# Reshaping a nanobody against 3-isopropylmalate dehydratase

The target is 3-isopropylmalate dehydratase from Priestia, possibly a single domain of it.

Target sequence: MSGAISIISIIPYTYVERKIKRTQKVTIQHSKDMCLYTDNIQTENDCFHINSIFDISYKCVSKESGFLYLHTNQGMFAYTIHTDPAAFIAAYKDIKKKG

Starting nanobody, numbered sequentially rather than by an antibody scheme: QVQLVESGGGLVQAGGSLRLSCAASGYTSSDYWFGWFRQAPGKEREGVAAMDDADGRTLYADSVKGRFTISRDKGKNTVYLQMDSLKPEDTATYYCAAIPTDEPRGGYAHWGQGTQVTVSS

Structure prediction before any mutation:
Amino acid sequence: MSGAISIISIIPYTYVERKIKRTQKVTIQHSKDMCLYTDNIQTENDCFHINSIFDISYKCVSKESGFLYLHTNQGMFAYTIHTDPAAFIAAYKDIKKKG
Amino acid sequence: QVQLVESGGGLVQAGGSLRLSCAASGYTSSDYWFGWFRQAPGKEREGVAAMDDADGRTLYADSVKGRFTISRDKGKNTVYLQMDSLKPEDTATYYCAAIPTDEPRGGYAHWGQGTQVTVSS
Repeated sequence: MSGAISIISIIPYTYVERKIKRTQKVTIQHSKDMCLYTDNIQTENDCFHINSIFDISYKCVSKESGFLYLHTNQGMFAYTIHTDPAAFIAAYKDIKKKG
Repeated sequence: QVQLVESGGGLVQAGGSLRLSCAASGYTSSDYWFGWFRQAPGKEREGVAAMDDADGRTLYADSVKGRFTISRDKGKNTVYLQMDSLKPEDTATYYCAAIPTDEPRGGYAHWGQGTQVTVSS
């Protein structure tokens, strides 16, 4: 039976791609998933071990959007989100509390 | 391009205090998160404190809460780490780092050269 690795919490973030089409800038927005597991947080391009994250914070920018910040031993990483991160942050804090 | 220079390290007795400075230059018109990190010999680098330059919000690692304070001056040119009630376990090289607060994804950190803090018992 598979399922040894389970997503504990998930939050979508947007990735912006800028392209030049003829002489015009074109901005393309993609949605990607940030997945919390017992021992790491996984994004499209990065994997952060839970022990390398000392905090997660959120800054509201508008009614519908904000920045989720991962404060890690490798530095600070910012992700644009359009959903309420409260459940994701709470799940992270529960994991850190256990150890 | 952002440049960061740490200073204020030194040798201090346990229970003492030091204030570290991080002079920042070359930044754009963006606001930044500033962070302090440290690395002791034989250990992995760890985050210590961070500050959102725009609204002054601060974060601390559990190991330093109540003892360390991150702050900045009005010009956004210098970030400080006030370290009180120092312990031998705080001995490390301390690094300053910065990233724009409006970087949407895959942000980065600019790093200084580090300043040595040694706490003797």

Every structure and outcome here is a computed prediction, not a laboratory measurement.

## Trial 1: Ala98 to Leu

Ala98 to Leu in the binder: keep or toss? Toss; predicted binding is far worse, and the starting design remains the current lead.

Ala98, in the binder's CDR3 loop, only grazes target Met76. With leucine there, no reliable complex emerges, so the new contacts are unknown. The larger side chain may simply lack room.

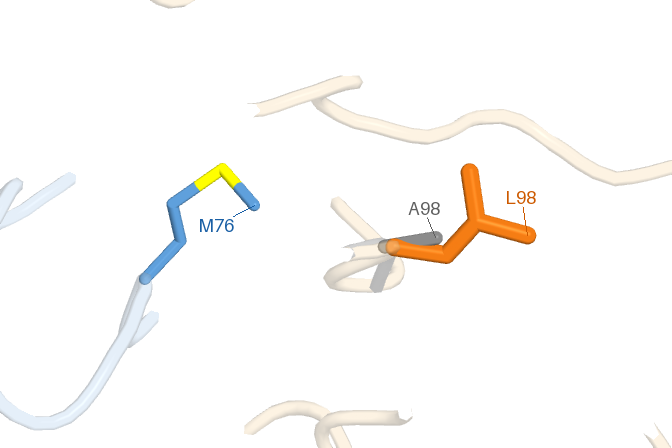
Ala98 to Leu near target Met76, with the variant laid onto the earlier pose; the old side chain is gray, the new one orange and the target blue. Here and below, any dashes link polar atoms that lie close in one sampled model; the discussion ignores those that don't recur across predictions.

## Trial 2: Ala54 to Pro, Arg57 to Trp, Thr101 to Ser, Tyr108 to Ile

Do these binder replacements weaken or strengthen the grip? They weaken it greatly in the prediction, and are dropped.

In the current lead, Arg57 in CDR2 hydrogen-bonds to the backbone of target Tyr58, and the backbone of Thr101 bonds to target Tyr69. Ala54 and Tyr108 brush target Lys59 and Met76, respectively. The variant's placement is uncertain. Losing arginine's hydrogen-bonding tip could matter, but no single replacement can be blamed.

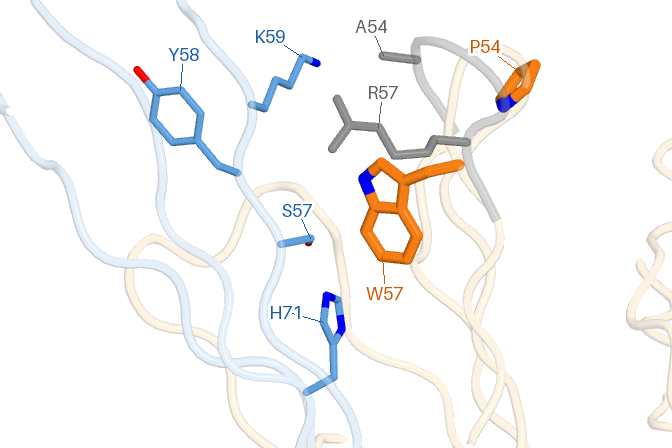
Arg57 to Trp and Ala54 to Pro, with target Ser57, Tyr58, Lys59 and His71.

## Trial 3: Trp33 to Tyr

Would Trp33 to Tyr strengthen how the binder holds the target? No, it weakens the predicted grip, so tryptophan stays.

Trp33, in CDR1, lies against target Tyr69, His71 and Met76. The tyrosine variant finds no dependable binding position. Both residues are aromatic, but one ring probably cannot cover this patch as tryptophan's fused pair does.

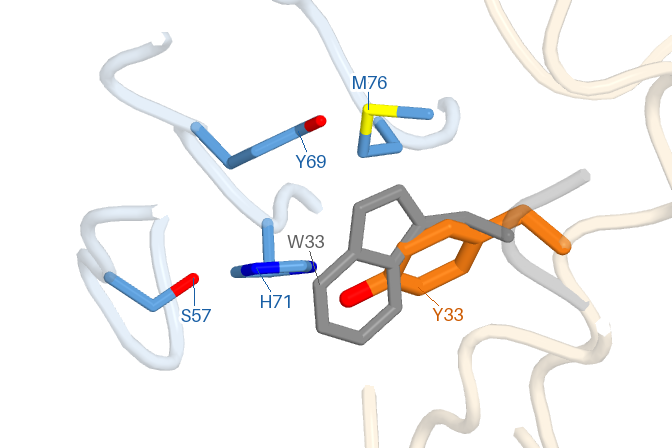
Trp33 to Tyr, with target Ser57, Tyr69, His71 and Met76.

## Trial 4: Leu59 to Ile

Leu59 to Ile in the binder: keep or toss? Keep; predicted binding improves, and this becomes the current lead.

Leu59, in CDR2, rests against target Asp55 and His71. Isoleucine preserves both contacts and adds target Phe54. Binder Ala61 also meets Phe54, while the binder's own Asp55 gains a salt bridge to target Lys59. Branching closer to the backbone seems to improve the fit without adding bulk.

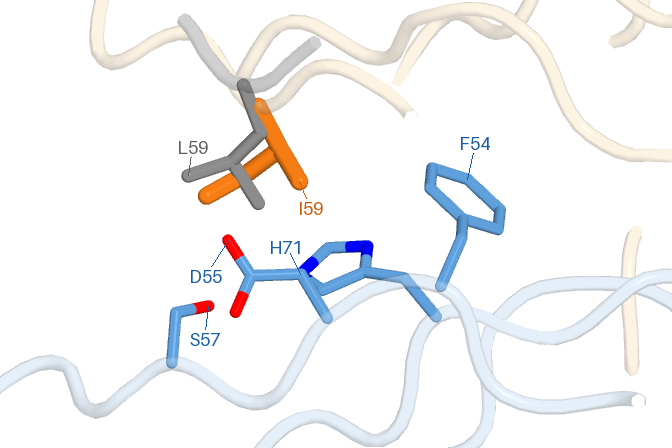
Leu59 to Ile, with target Phe54, Asp55, Ser57 and His71.

## Trial 5: Asp52 to Leu, Ile99 to Tyr, Asp102 to Asn, Arg105 to His

Is the grip weaker or stronger with this set? Neither; the modelled grip is essentially unchanged, and the Ile59 design remains the current lead.

Leu52 touches target Lys59 but cannot keep aspartate's salt bridge. Binder Asp31 now pairs with that lysine, and binder Asp55 lets go. Tyr99 retains isoleucine's contact with target Met76, bonds to its backbone and reaches target Gly75. His105 turns a glancing contact with target Ala78 into a backbone hydrogen bond.

Meanwhile, Asn102 slackens against target Phe67, and binder Ala61 and Tyr108 lose their packing with target Phe54 and Met76. Gains and losses appear to cancel.

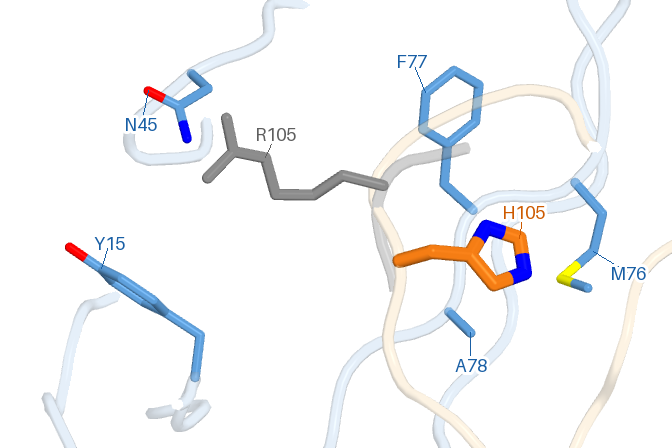
Arg105 to His, with target Tyr15, Asn45, Met76, Phe77 and Ala78.

## Trial 6: Asp52 to Tyr, Ile59 to Leu, Ile99 to Ser, Thr101 to Ala

Would these replacements strengthen the binder's hold? Yes, predicted binding is stronger, and all four pass into the current lead.

Tyr52 trades a salt bridge with target Lys59 for a hydrogen bond and packing, a natural match for lysine's charged tip and hydrocarbon stem. Binder Asp31 supplies a salt bridge there as binder Asp55 loses its own. Binder Trp33 gains target Ser57, and binder Arg105 bonds backbone to backbone with target Ala78.

Ala101 keeps the bond to target Tyr69, which uses the binder's backbone and so needs no threonine. Leu59 gives up target Phe54 and Ser99 only skims target Met76, so the group succeeds without every member necessarily helping.

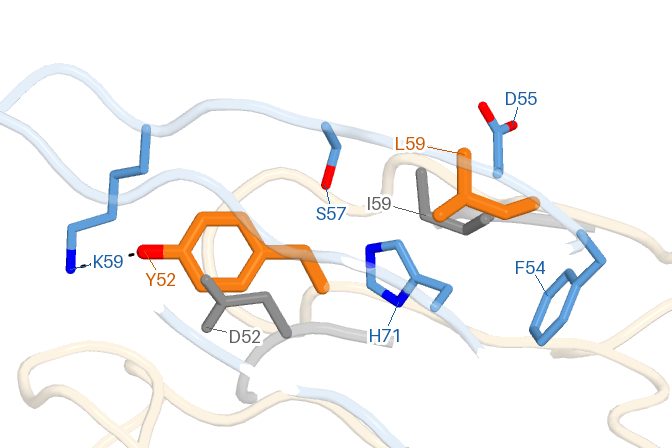
Ile59 to Leu and Asp52 to Tyr, with target Phe54, Asp55, Ser57, Lys59 and His71.

## Trial 7: Arg57 to Leu, Ala101 to Phe, Gly107 to Asp, Tyr108 to Phe

This combination: keep or toss? Toss; computed binding falls sharply.

In the current lead, binder Arg57 and Ala101 bond to target Tyr58 and Tyr69. Gly107 makes a backbone hydrogen bond with target Met76, and Tyr108 leans on that residue and target Gly75. The variant cannot be placed with confidence. Leucine's inability to hydrogen-bond and added bulk at 101 or 107 are all possible causes.

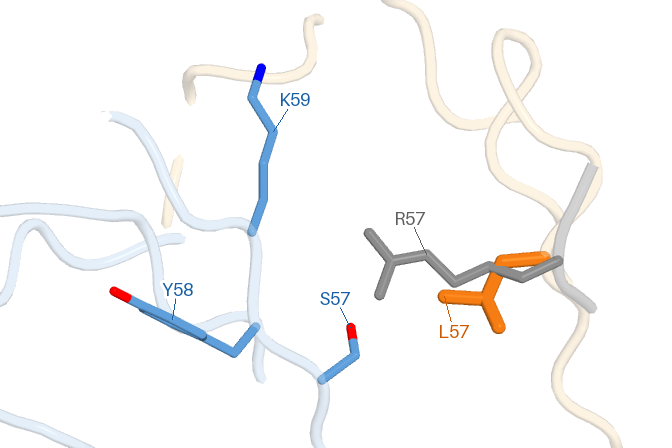
Arg57 to Leu, laid onto the earlier pose, with target Ser57, Tyr58 and Lys59.

## Trial 8: Ala101 to Tyr, Glu103 to Lys, Pro104 to His, Arg105 to Phe

Do these CDR3 replacements loosen or tighten the grip? They are predicted to loosen it greatly, and none is kept.

Tyr101 retains the bond to target Tyr69 and adds target Phe67, which binder Asp102 also meets. Lys103 takes over the backbone bond to target Ala78 from position 105, while Phe105 settles against target Tyr13, Tyr15 and Tyr79. His104 exchanges proline's contact with Phe67 for a hydrogen bond to target Thr80.

However, binder Asp31 loses its salt bridge and Trp33 loses target Ser57. The reshaped loop may gain contacts at the expense of the fit elsewhere.

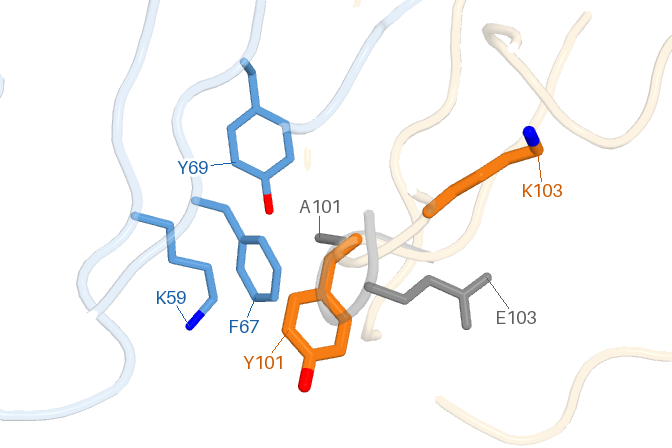
Ala101 to Tyr and Glu103 to Lys, with target Lys59, Phe67 and Tyr69.

## Trial 9: Tyr52 to Arg, Leu59 to Met, Ala101 to Tyr, Gly106 to Glu

Would this set improve the binder's hold? No, the predicted hold is much weaker, and the current lead stands.

No trustworthy complex shows what becomes of the old contacts: Tyr52 with target Lys59, Leu59 with target Asp55 and His71, Ala101 with target Tyr69, and Gly106 lightly with target Met76 and Phe77. Arg52 would put a positive charge beside the lysine, so repulsion is one plausible contributor.

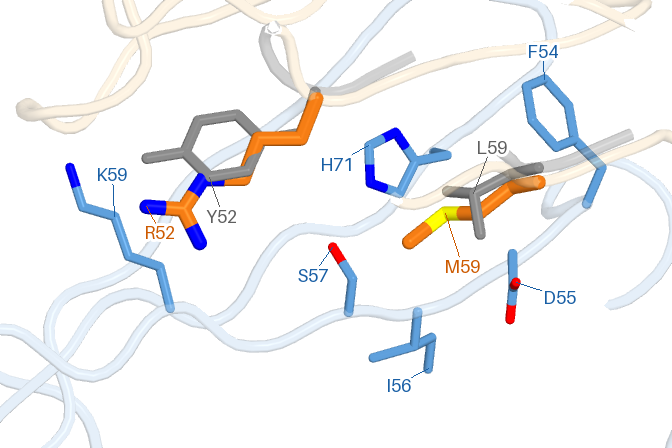
Leu59 to Met and Tyr52 to Arg, with target Phe54, Asp55, Ile56, Ser57, Lys59 and His71.

## Trial 10: Trp33 to Met, Ala50 to Val, Gly106 to Asp, Tyr108 to Arg

These four replacements: keep or toss? Toss; modelled binding is far poorer, with no convincing position on the target.

Methionine removes the broad ring covering target Ser57, Tyr69, His71 and Met76, a likely cost given trial 3. Valine adds bulk where Ala50 just reaches target Phe54 and His71. Asp106 and Arg108 introduce charges where the old residues meet the target's nonpolar Met76. Their separate effects are unknown.

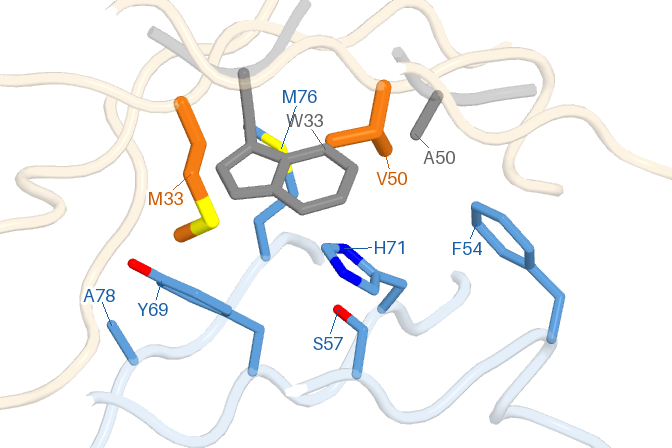
Trp33 to Met and Ala50 to Val, with target Phe54, Ser57, Tyr69, His71, Met76 and Ala78.

## Trial 11: Pro100 to Ala, Glu103 to Leu, Pro104 to Gln, Gly106 to Val

Do these replacements weaken or strengthen binding? They weaken it in the prediction, and are set aside.

Gln104 bonds to target Thr80 instead of resting on target Phe67, and binder Trp33 loses target Ser57. Ala100, Leu103 and Val106 remain marginal, like their predecessors, near target Met76, Ala78 and Phe77, respectively. Removing two rigid prolines and a flexible glycine may shift the loop's preferred shape.

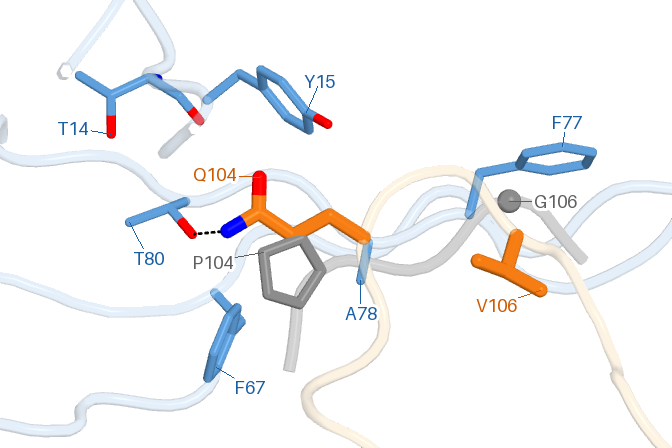
Pro104 to Gln and Gly106 to Val, with target Thr14, Tyr15, Phe67, Phe77, Ala78 and Thr80.

## Trial 12: Leu59 to Phe

Would Leu59 to Phe strengthen the binder's grip? No, it greatly weakens the computed grip, so leucine stays.

Phenylalanine keeps target Asp55 and His71 and reaches target Ser57, but binder Trp33 loses that same serine. The ring may intrude on the tryptophan's space. Alongside the gain from isoleucine, this suggests a site suited to compact, branched side chains.

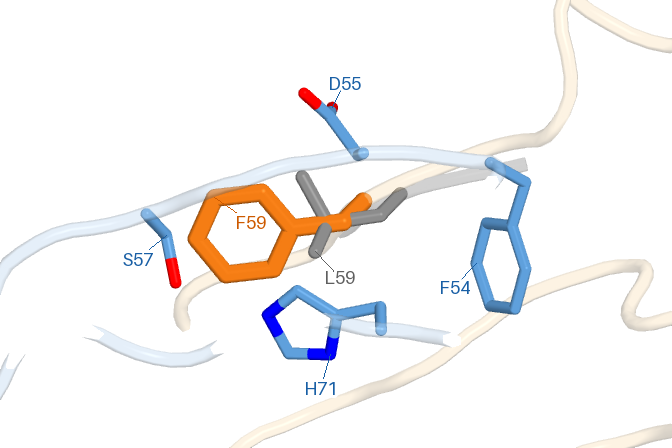
Leu59 to Phe, with target Phe54, Asp55, Ser57 and His71.

## Trial 13: Tyr52 to Glu, Asp102 to Glu, Glu103 to Leu, Gly107 to Asp

This group: keep or toss? Toss; predicted binding worsens.

Glu52 still lies along target Lys59 and replaces tyrosine's hydrogen bond with a salt bridge. Glu102 and Leu103 stay peripheral. Asp107 loses glycine's backbone bond to target Met76, while binder Arg105, Tyr108 and Trp33 lose their holds on target Ala78, Gly75 and Ser57, respectively. A favorable charge pair apparently cannot offset this wider loosening.

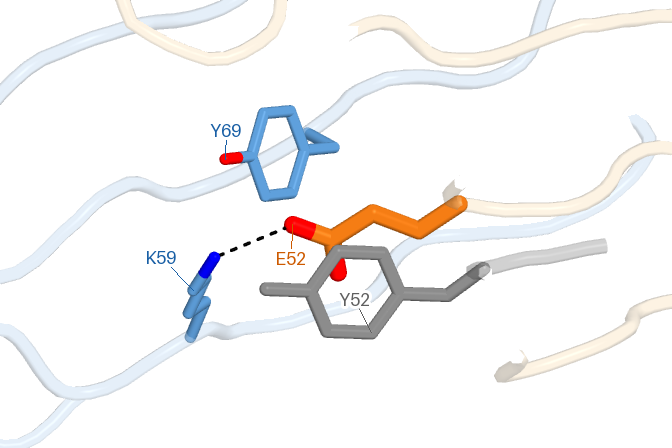
Tyr52 to Glu, with target Lys59 and Tyr69.

## Trial 14: Leu59 to Val, Pro100 to Ser, Asp102 to Glu, Gly107 to Val

Is the binder's grip looser or tighter after these changes? Looser, by prediction, so the current lead is unchanged.

Val59 preserves contact with target Asp55 and His71, and positions 100 and 102 still touch only lightly. Val107 loses the backbone bond to target Met76; binder Arg105 and Trp33 again lose target Ala78 and Ser57. Binder Arg45 gains a bond to target Asn73 and binder Arg57 meets target Lys59, seemingly too little to compensate. As in trial 13, a side chain at 107 may disturb the loop.

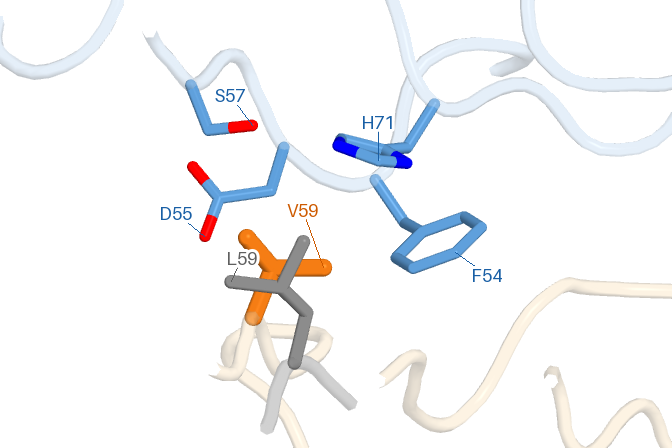
Leu59 to Val, with target Phe54, Asp55, Ser57 and His71.

## Trial 15: Asp31 to Gly, Ala50 to Phe, Ser99 to Gly, Tyr108 to His

Would these replacements secure the binder more firmly? No, modelled binding is much weaker, and they are discarded.

Gly31 forfeits the salt bridge to target Lys59, and Gly99 and His108 lose steady contact around target Met76. Phe50 presses against target His71 and Met76, while binder Trp33 leaves target Ser57, Tyr69 and His71 for Gly75. The new ring may be displacing the tryptophan, a loss that fresh bonds from binder Arg45 to target Asn73 do not appear to repair.

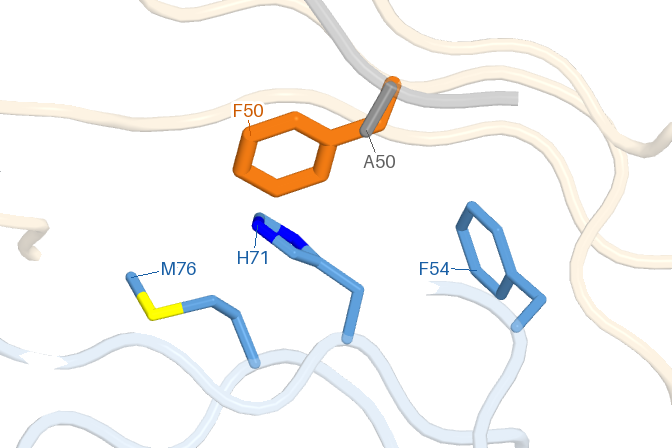
Ala50 to Phe, with target Phe54, His71 and Met76.

## Trial 16: Trp33 to Ser

Trp33 to Ser in the binder: keep or toss? Toss; predicted binding drops steeply, and no reliable complex emerges.

Small, polar serine would leave the patch formed by target Ser57, Tyr69, His71 and Met76 largely uncovered. Together with the tyrosine and methionine variants, this points to a need for tryptophan's broad, flat surface.

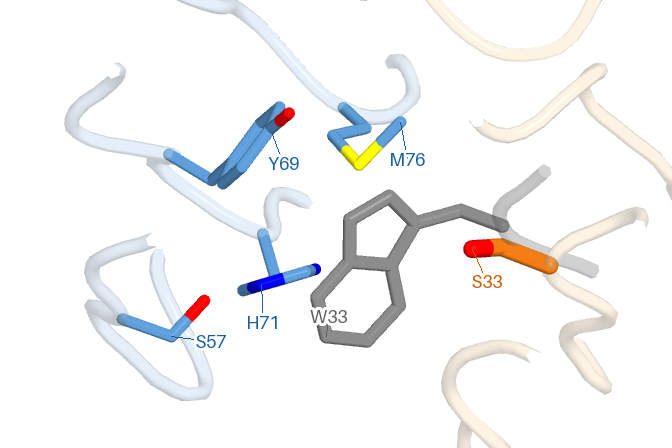
Trp33 to Ser, with target Ser57, Tyr69, His71 and Met76.

## Trial 17: Tyr108 to Phe

Does Tyr108 to Phe weaken or strengthen the binder's grip? It weakens the predicted grip greatly, and is not kept.

Tyr108 sits against target Gly75 and Met76. Phenylalanine lacks only the hydroxyl, yet the variant's placement becomes uncertain. The tyrosine shows no hydrogen bond to the target, so the contacts do not explain this loss. The same replacement may have contributed in trial 7.

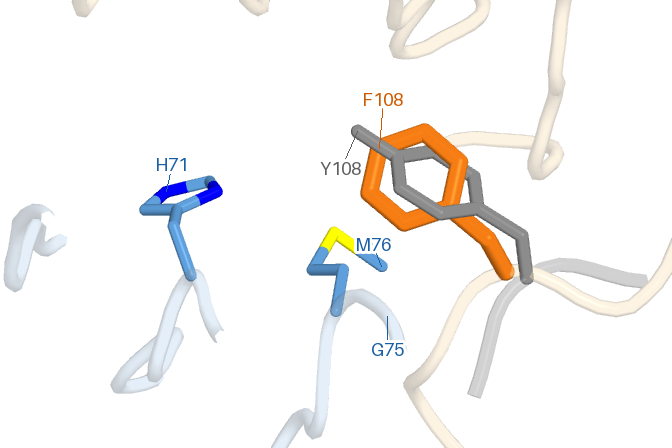
Tyr108 to Phe, laid onto the earlier pose, with target His71, Gly75 and Met76.

## Trial 18: Pro100 to Arg, Glu103 to Arg, Arg105 to Asn, Tyr108 to Leu

Would these replacements strengthen the binder's hold? Yes, predicted binding improves, and this becomes the current lead.

Arg100 and Arg103 only brush target Met76 and Ala78, much as their predecessors do. Asn105 preserves the backbone bond to Ala78. Leu108 gives up steady target contact and binder Gly107 loses its bond to Met76, but binder Ser99 and Ala101 now nestle against target Met76 and Tyr69.

The loop may be seating itself differently, though no one replacement can take the credit. Tyrosine at 108 is evidently dispensable in this company.

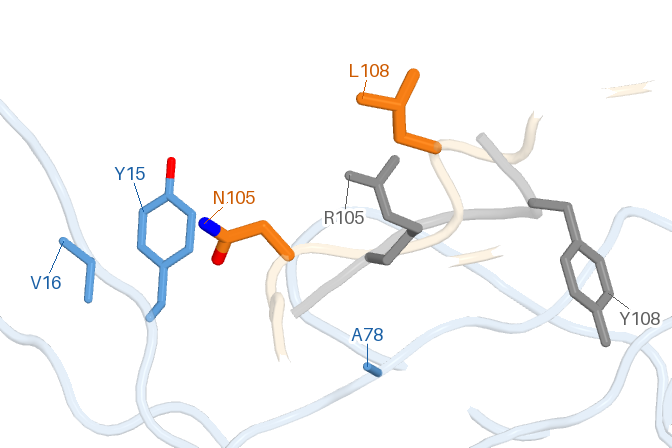
Arg105 to Asn and Tyr108 to Leu, with the old binder laid onto the new pose and target Tyr15, Val16 and Ala78 drawn.

## What the target wants from a binder

The trial 18 design is the best overall, with a confidently modelled interface and far better predicted binding than the start. It carries Tyr52, Ser99, Arg100, Ala101, Arg103, Asn105 and Leu108, with position 59 back at leucine.

Final sequence: QVQLVESGGGLVQAGGSLRLSCAASGYTSSDYWFGWFRQAPGKEREGVAAMYDADGRTLYADSVKGRFTISRDKGKNTVYLQMDSLKPEDTATYYCAASRADRPNGGLAHWGQGTQVTVSS

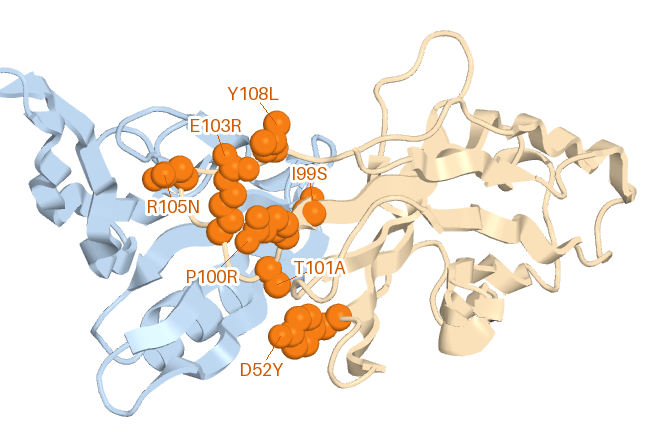
The whole final complex, with the target pale blue, the binder pale orange and side chains that differ from the start as orange spheres.

The predictions favor tryptophan at binder position 33, covering target Tyr69, His71 and Met76, and leucine or isoleucine at 59, against target Asp55 and His71. Target Lys59 suits an acidic partner and a polar aromatic one, here Asp31 and Tyr52. Binder Arg57 holds the backbone of target Tyr58, although it is never tested alone. Framework residues Phe37, Gly47 and Trp111, never varied, meet the target loop from Asn73 to Gly75.

In CDR3, the favored designs have small residues at 98, 99 and 101, proline at 104 against target Phe67, and glycines at 106 and 107. Positions 101 and 105 bond to target Tyr69 and Ala78 through their backbones, so loop shape probably matters more there than side-chain reach.

The predictions argue most directly against replacing Trp33, enlarging Ala98, or putting phenylalanine at 59 or 108. Grouped trials also caution against bulk at 50 and 101 and positive charge at 52. Above all, they disfavor new contacts that come at the cost of the tryptophan's fit.